Point mutations in a minibinder against a DUF6314 domain-containing protein

The target was a DUF6314 domain-containing protein from Alphaproteobacteria.

Target sequence: MRLAEFEGRWRIDREIDDHLTGQKGRFEGAALFAPVADGLLYSENGVLSLGGQEMRAERRYLWRESGQGAQLLFADGRPFHFVDLTIPQPEASHDCPPDWYEVAYDFTAWPNWHATWHVTGPRKDYTMVSAFSRAGPLPK

Starting binder sequence: LNGMTLKERRQFMKDSRKTIKEVRPEVEELLKGDPNNYIGKALMVLFPKAEVLIDEFLALENPSAEDPFTKYALSVVDATVRFFKMVLIMYER

Here is the predicted structure of the unmutated complex.
Amino acid sequence: MRLAEFEGRWRIDREIDDHLTGQKGRFEGAALFAPVADGLLYSENGVLSLGGQEMRAERRYLWRESGQGAQLLFADGRPFHFVDLTIPQPEASHDCPPDWYEVAYDFTAWPNWHATWHVTGPRKDYTMVSAFSRAGPLPK
Amino acid sequence: LNGMTLKERRQFMKDSRKTIKEVRPEVEELLKGDPNNYIGKALMVLFPKAEVLIDEFLALENPSAEDPFTKYALSVVDATVRFFKMVLIMYER
């Protein structure tokens, strides 16, 4: 795959299992991969749900073009992880002591794809699955 | 939360107050870097409301589990704790 193939609008359905509390969460929303000078700016916005309560949530990353994949960066430019886009199911990790992040991507059913996160730390122990599909046609 | 004893409800409130105190700086830092983050903004409104309800609950000598205030306070504090955990999950370091 190439980074340019991600450009545009996506629907997100995210399921979260917080192993520390036994609570489950869900995020439903949209993402945009918008062109910038050295890659795509990823932004997402949607509704986080827990126990009948709902709140809007948003986050942003830079997916910077980098060789055969993308270097993801946080909004403040700190490195996150690299995604090898030549692999159909790439894996990566992010070491931010005391927390540890592991991710597995699955592009085999493109344009439907998902990312599975496992995160551990003193205040974190959760699994998160983010499923992406192309957004429907926009009104005229 | 149904079925909790008074001792367990008081401990839950004390634990929740400690947790809110520990995580508030992380939400404040999130909002410095992303001032339009809706969930961070909502939590900055919810945290002081939850803290008031915690303090009011802990000042009661022997609240009934069936008391409408007790049910309300436990529900709001529980929901607040659940949502800030989700913020910690959603906003990586």
């Amino acid at each position: 795959m190439r980074l340019a193939e991600f450009e545009g609008r996506w629907r997100i359905d995210r399921e979260i299992d917080d192993h520390l509390t036994g609570q489950k969460g869900r995020f439903e929303g949209a993402a945009l991969f918008a062109p910038v000078a050295d890659g795509l700016l990823y932004s997402e916005n949607g509704v986080l749900s827990l126990g009948g309560q709902e709140m809007r949530a948003e986050r942003r990353y830079l997916w910077r073009e980098s060789g055969q994949g993308a270097q993801l960066l946080f909004a403040d430019g700190r490195p996150f992880h690299f995604v090898d886009l030549t692999i159909p199911q790439p894996e990566a990790s992010h070491d931010c002591p005391p927390d540890w992040y592991e991710v597995a991507y699955d592009f085999t059913a493109w344009p439907n794809w998902h990312a599975t996160w496992h995160v551990t730390g003193p205040r974190k122990d959760y699994t998160m699955v983010s499923a992406f599909s192309r957004a429907g046609p926009l009104p005229k | 939360l149904n079925g909790m004893t008074l001792k367990e409800r008081r401990q839950f409130m004390k634990d929740s107050r400690k947790t809110i105190k520990e995580v508030r700086p992380e939400v404040e830092e999130l909002l410095k870097g992303d001032p339009n983050n809706y969930i961070g903004k909502a939590l900055m409104v919810l945290f002081p409301k939850a803290e008031v309800l915690i303090d009011e609950f802990l000042a009661l000598e022997n609240p009934s589990a069936e008391d409408p205030f007790t049910k309300y306070a436990l529900s709001v504090v529980d929901a607040t704790v659940r949502f800030f955990k989700m913020v910690l999950i959603m906003y990586e370091r």

All structures and effects on binding described here were computed, and none was tested by experiment.

Trial 1 introduced E92P into the binder's C-terminal loop, where E92 had formed a salt bridge with target R59, hydrogen-bonded to Y61 and packed against F74, F80 and Y101. The mutation left the predicted hold on the target far tighter than that of the starting design. Proline kept the aromatic contacts and gave up the polar ones, while binder Y38 and R93 gained hydrogen bonds to the target backbone. Burying a carboxylate among aromatic rings may have cost more than its polar bonds repaid, and proline may also have stiffened the loop. This variant became the reference, the best design so far and the basis for subsequent mutation and comparison.

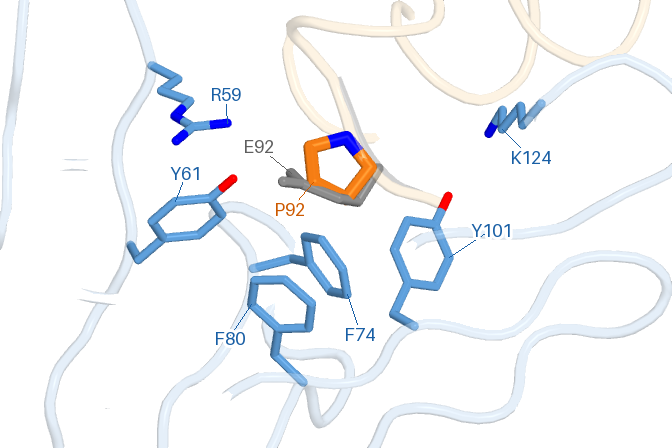
Binder mutation E92P, with the old side chain in gray, the new one in orange, and target R59, Y61, F74, F80 and Y101 in blue. Here and below, any dashes link polar atoms that lie close in one sampled model; the text goes by what most predictions agree on, which may be fewer bonds.

Trial 2 made M86L in helix 3 of the binder. M86 had lain against target L48, L50, Q53, E54 and M55. Predicted binding held roughly steady, and the reference was kept. Leucine retained all of these contacts except E54, and binder M90 picked up target L48, so one hydrophobic side chain appeared able to stand in for the other in this background.

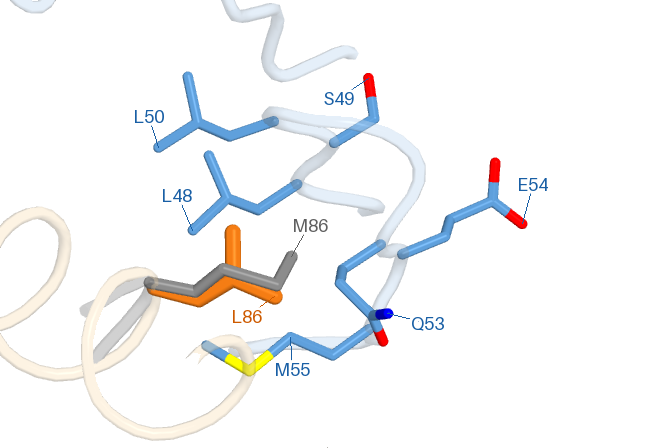
Binder mutation M86L beside target L48, L50, Q53, E54 and M55.

Trial 3 tested I89Q in helix 3, where I89 had packed against target I16 and Y126 and hydrogen-bonded to Y126 through its backbone. According to the prediction, the variant bound far worse than the reference. Glutamine preserved those contacts and added a hydrogen bond to target D18, but others were lost, including the salt bridge from binder E26 to target R123. A polar amide was probably a poor match for this hydrophobic patch.

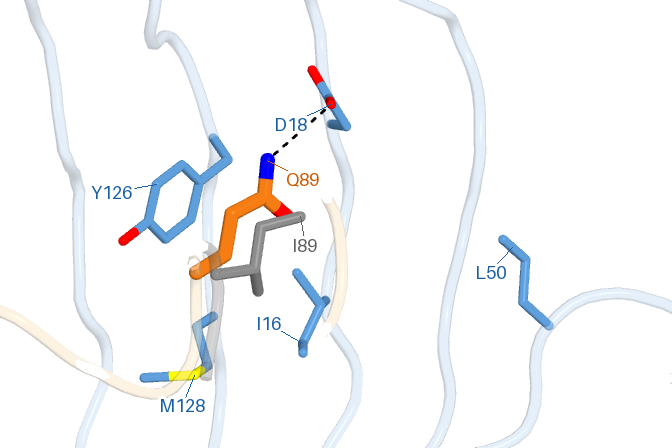
Binder mutation I89Q with target I16, D18, L50, Y126 and M128.

Trial 4 placed R93Y at the binder's C terminus. R93 had formed a salt bridge with target D99, rested on C96 and made backbone-mediated hydrogen bonds with R78, C96 and Y101. The calculation placed the variant below the reference. Tyrosine still contacted R78, C96 and D99, but the salt bridge became a hydrogen bond and the Y101 bond disappeared, as did a salt bridge between binder E22 and target R123. Weaker charge pairing was a plausible cause.

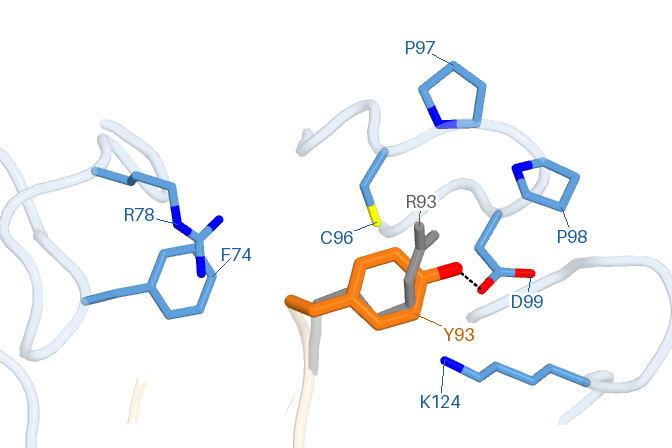
Binder mutation R93Y near target R78, C96 and D99.

Trial 5 examined Y91N in the C-terminal loop, where Y91 had packed against target E58 and R59 and hydrogen-bonded to the E58 backbone. The variant's predicted affinity fell sharply relative to the reference. Asparagine only grazed R59, and binder Y38 and M86 also lost contacts with the same stretch of the target. The short amide apparently could not replace the reach and broad surface of the aromatic ring.

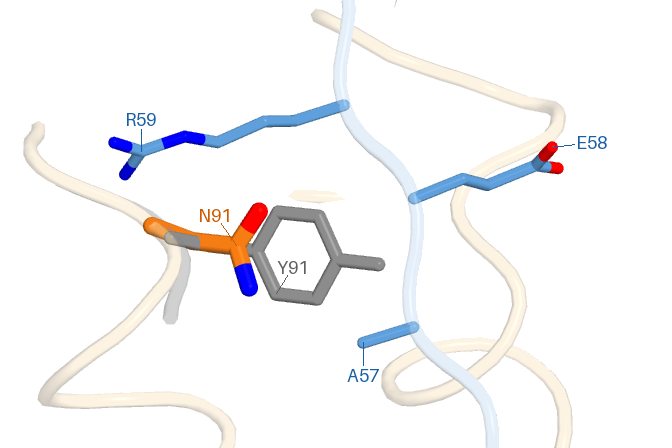
Binder mutation Y91N alongside target A57, E58 and R59.

Trial 6 introduced K85Y into helix 3, replacing a lysine that had formed a salt bridge with target D18. The variant was predicted to differ little from the reference in binding and was not retained. Tyrosine made only glancing contact with target R123, and the backbone of binder I89 lost its hydrogen bond to target Y126. The D18 salt bridge thus seemed dispensable.

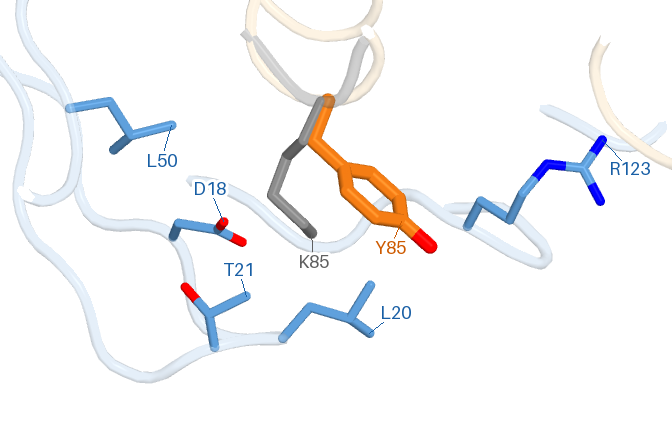
Binder mutation K85Y with target D18, L20, T21, L50 and R123.

Trial 7 made G33K in helix 1, where the glycine had merely brushed target A75 and D76. The mutation left the modelled hold on the target tighter than that of the reference. Lysine formed a salt bridge with D76, which probably outweighed its proximity to the positively charged target R78. Shifts elsewhere may have contributed, as binder Y38, R82 and M90 gained packing against target R56, G51 and L48, respectively. G33K joined E92P in the reference.

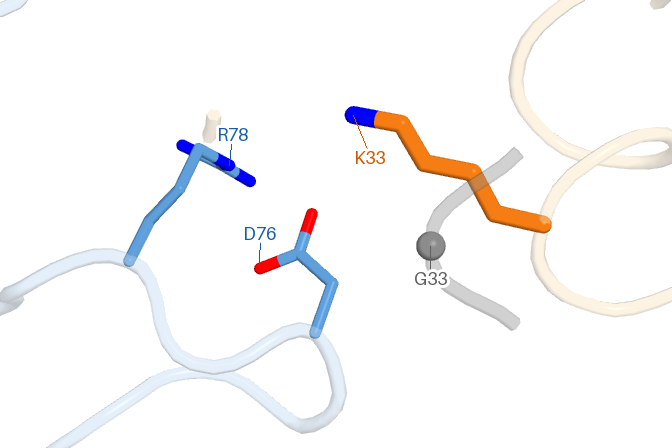
Binder mutation G33K beside target D76 and R78.

Trial 8 tested R82I in helix 3. R82 had lain against target G51 and Q53 and donated a hydrogen bond to the G51 backbone. Computed binding improved over the reference. Isoleucine packed against target L50 and Q53, while binder R93 lost its backbone hydrogen bond to target Y101. A compact nonpolar side chain likely suited the surface of L50 better than a flexible, charged one. R82I was carried forward with E92P and G33K as the new reference.

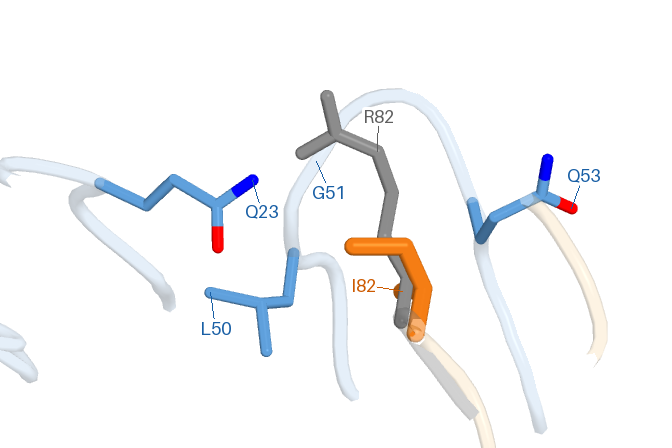
Binder mutation R82I with target Q23, L50, G51 and Q53.

Trial 9 introduced K85D, placing an acid at the helix 3 position that had paired with target D18. According to the prediction, the variant bound far worse than the reference. The binder adopted a different pose, in which D85 formed a salt bridge with target K124, hydrogen-bonded to Y101 and Y126, and sat near the like-charged D99. Because K85Y had removed the original salt bridge without evident cost, repulsion from D18 in the original pose was the likelier explanation.

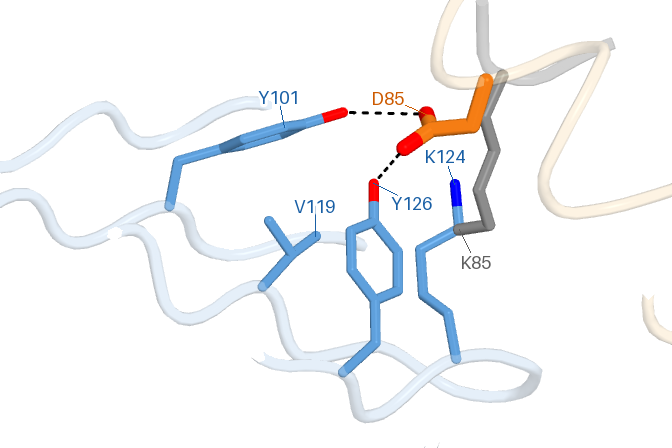
Binder mutation K85D, with the old binder superimposed on the new pose, near target Y101, V119, K124 and Y126.

Trial 10 made I89L at the helix 3 position that had rested on target I16 and Y126. The calculation placed the variant about level with the reference, which was kept. Leucine packed against the same residues without the backbone hydrogen bond to Y126, and binder R93 regained contacts with target C96 and Y101. Together with I89Q, this suggested that hydrophobic character mattered more here than exact shape or the backbone bond.

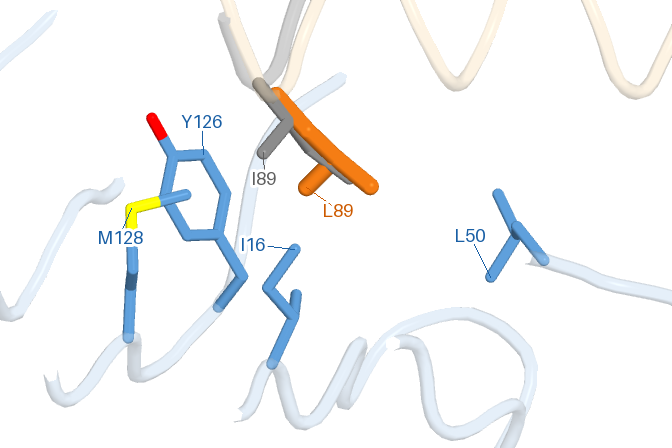
Binder mutation I89L among target I16, L50, Y126 and M128.

Trial 11 examined F83R in helix 3, where F83 had packed against target Q53 and M55. Predicted affinity was essentially maintained, and the reference did not change. Arginine kept this packing and added a hydrogen bond to Q53. Its aliphatic stem presumably covered the surface that the ring had occupied, with little net gain from the new bond.

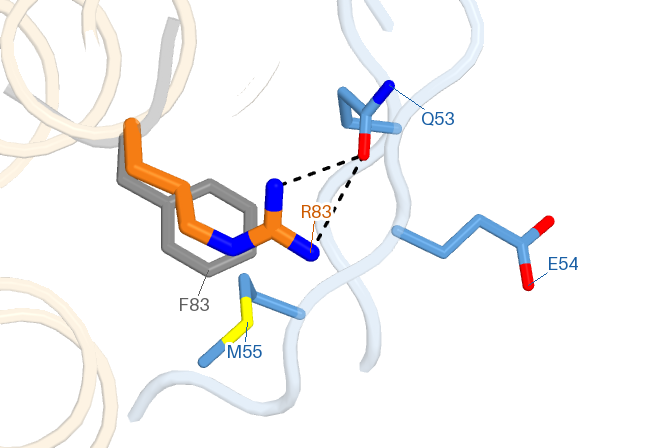
Binder mutation F83R next to target Q53, E54 and M55.

Trial 12 tested K33Y in helix 1. K33 had paired with target D76 while lying close to R78. The variant was predicted to bind much like the reference and was set aside. Tyrosine made no persistent contact with the target. The contacts did not explain why losing the salt bridge was tolerated, which cast doubt on that bridge as the sole source of the gain from G33K.

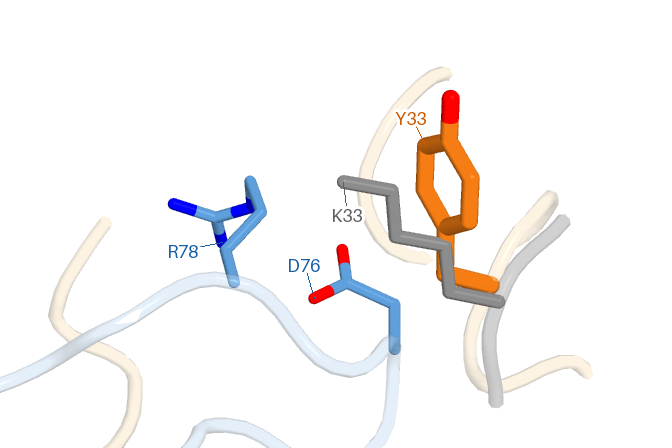
Binder mutation K33Y with target D76 and R78.

Trial 13 introduced P92D into the C-terminal loop, where proline had sat against target F74, F80 and Y101. The mutation left the predicted hold looser than that of the reference. Aspartate kept the aromatic contacts and restored the salt bridge with target R59 and the hydrogen bond to Y61 that glutamate had made. Both acids therefore ranked below proline despite their polar bonds, consistent with a site that preferred an uncharged, rigid residue.

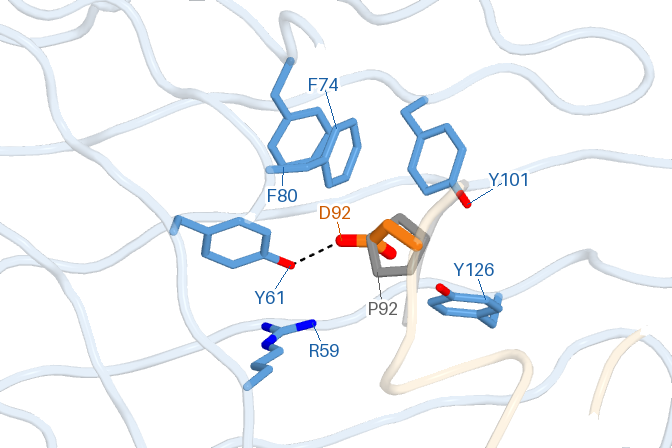
Binder mutation P92D among target R59, Y61, F74, F80 and Y101.

Trial 14 made M90E at the end of helix 3. M90 had packed against target F27, L48 and R59, with a hydrogen bond from its backbone to R59. Modelled binding worsened greatly relative to the reference. Glutamate formed salt bridges with target R14 and R59 and touched L48 and A57, but it lost F27 and approached the acidic E44. The new ion pairs probably could not repay that repulsion and the cost of stripping water from a charge in a partly hydrophobic site.

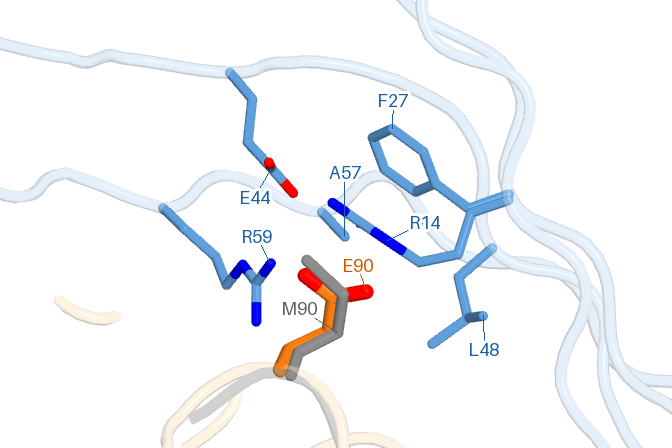
Binder mutation M90E with target R14, F27, E44, L48, A57 and R59.

Trial 15 tested M86L in a reference that now carried G33K and R82I. Here M86 had contacted target L48, S49, L50, Q53, E54 and M55. According to the prediction, the variant bound far worse than the reference. Leucine reached only L48 and L50, and binder Y38 lost its packing against target E58. In trial 2, where the same mutation was neutral, leucine had also held Q53 and M55. Its fit evidently depended on the surrounding sequence, perhaps on residue 82 one helical turn away, although no variant isolated that effect.

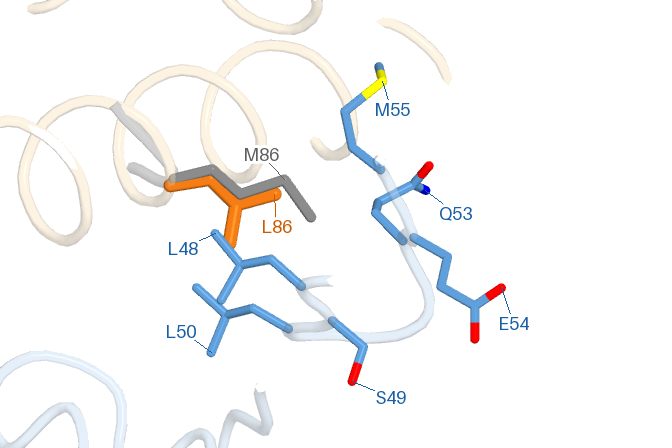
Binder mutation M86L with target L48, S49, L50, Q53, E54 and M55.

Trial 16 examined F83I, replacing the helix 3 ring that had lain on target Q53 and M55. The calculation placed the variant roughly level with the reference, and it was not adopted. Isoleucine contacted the same residues, while binder I82 gained target G51 and binder I89 lost its backbone bond to target Y126. As with F83R, an aromatic ring appeared unnecessary for covering this surface.

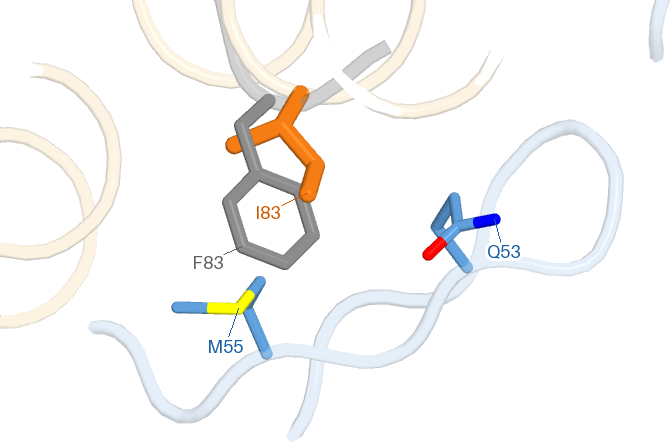
Binder mutation F83I beside target Q53 and M55.

Trial 17 introduced L88D into helix 3, where L88 had leaned on target R123 and K124. The variant's computed affinity stayed close to that of the reference, which was retained. Aspartate kept K124 but not R123, and the backbone hydrogen bond to target Y126 now came from binder residue 88 instead of 89. The basic surroundings may have made an acid tolerable, although no salt bridge formed.

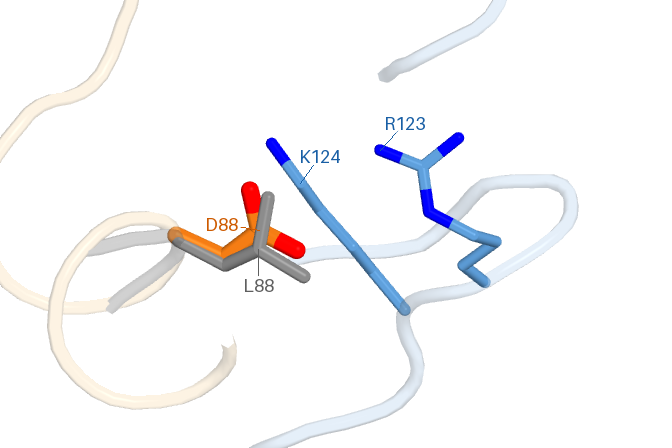
Binder mutation L88D near target R123 and K124.

Trial 18 made A79S in helix 3, at an alanine that had scarcely reached target Q53. The variant was predicted to be neither a clearly stronger nor a clearly weaker binder, so the reference stood. Serine hydrogen-bonded to Q53, while the backbone bond from binder I89 to target Y126 was lost. A hydrogen bond at the rim of the interface probably offered little advantage over one to water.

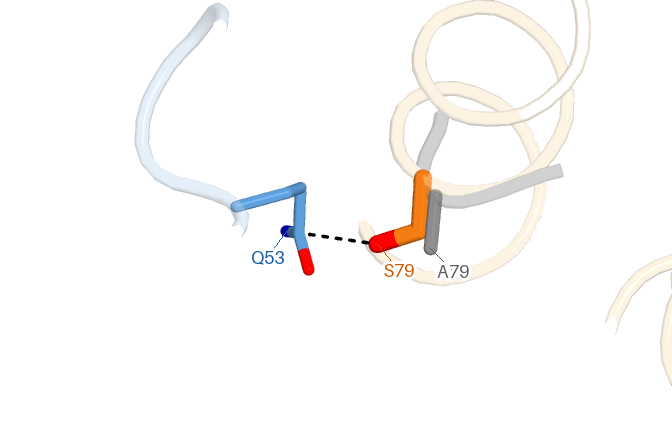
Binder mutation A79S next to target Q53.

Trial 19 tested M86V in helix 3, where methionine had spanned target L48 to L50 and Q53 to M55. The mutation left the predicted hold looser than that of the reference. Valine kept L48, L50 and M55 but lost S49, Q53 and E54. As with leucine in this background, a shorter, branched side chain seemed unable to cover both target strands as fully as methionine.

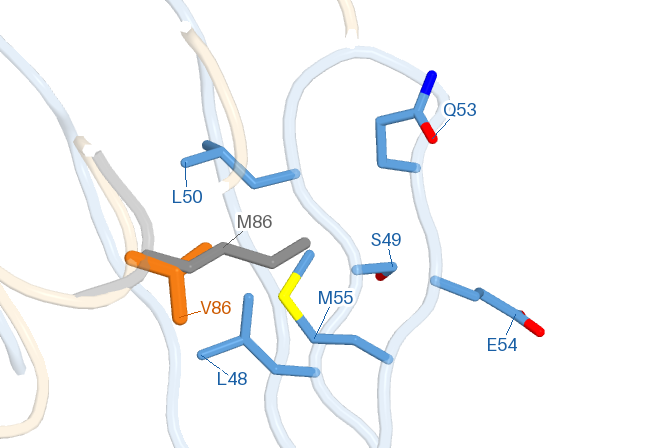
Binder mutation M86V alongside target L48, S49, L50, Q53, E54 and M55.

The best design overall was the variant from trial 8, carrying G33K, R82I and E92P. It ranked far above the starting design in predicted binding, and its interface was modelled with confidence.

Final binder sequence: LNGMTLKERRQFMKDSRKTIKEVRPEVEELLKKDPNNYIGKALMVLFPKAEVLIDEFLALENPSAEDPFTKYALSVVDATVIFFKMVLIMYPR

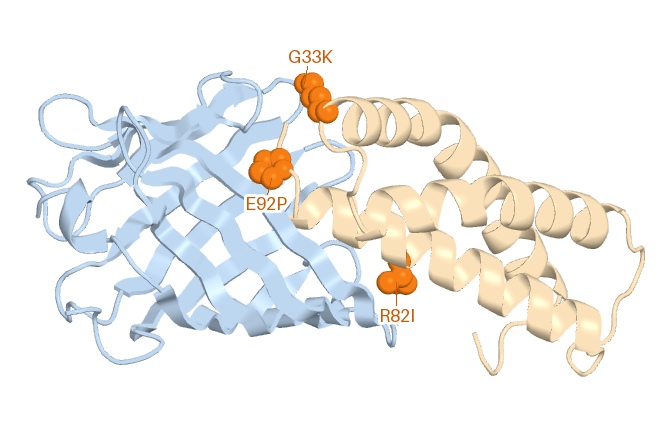
The whole final complex, with the target in pale blue, the binder in pale orange and the side chains that differ from the start as orange spheres.

Taken together, the predictions favored a largely hydrophobic interface carried by helix 3 and the C-terminal loop of the binder. On the helix, they favored isoleucine at 82 against target L50, methionine at 86 across the strands bearing L48 and M55, isoleucine or leucine at 89 against I16 and Y126, and methionine at 90 against F27 and L48. In the loop, they favored tyrosine at 91 along target E58 and R59, proline at 92 against F74, F80 and Y101, and arginine over tyrosine at 93. At binder position 33, near target D76, lysine was preferred to glycine, and tyrosine served about as well. Binder positions 79, 83 and 88 tolerated the substitutions tried.

The predictions disfavored acids at binder positions 85, 90 and 92, glutamine at 89, asparagine at 91 and, in the final background, branched replacements for methionine at 86. Several of these variants gained salt bridges or hydrogen bonds and still ranked lower, so the modelled target appeared to reward well-fitted nonpolar side chains at the center of the interface more than added polar bonds.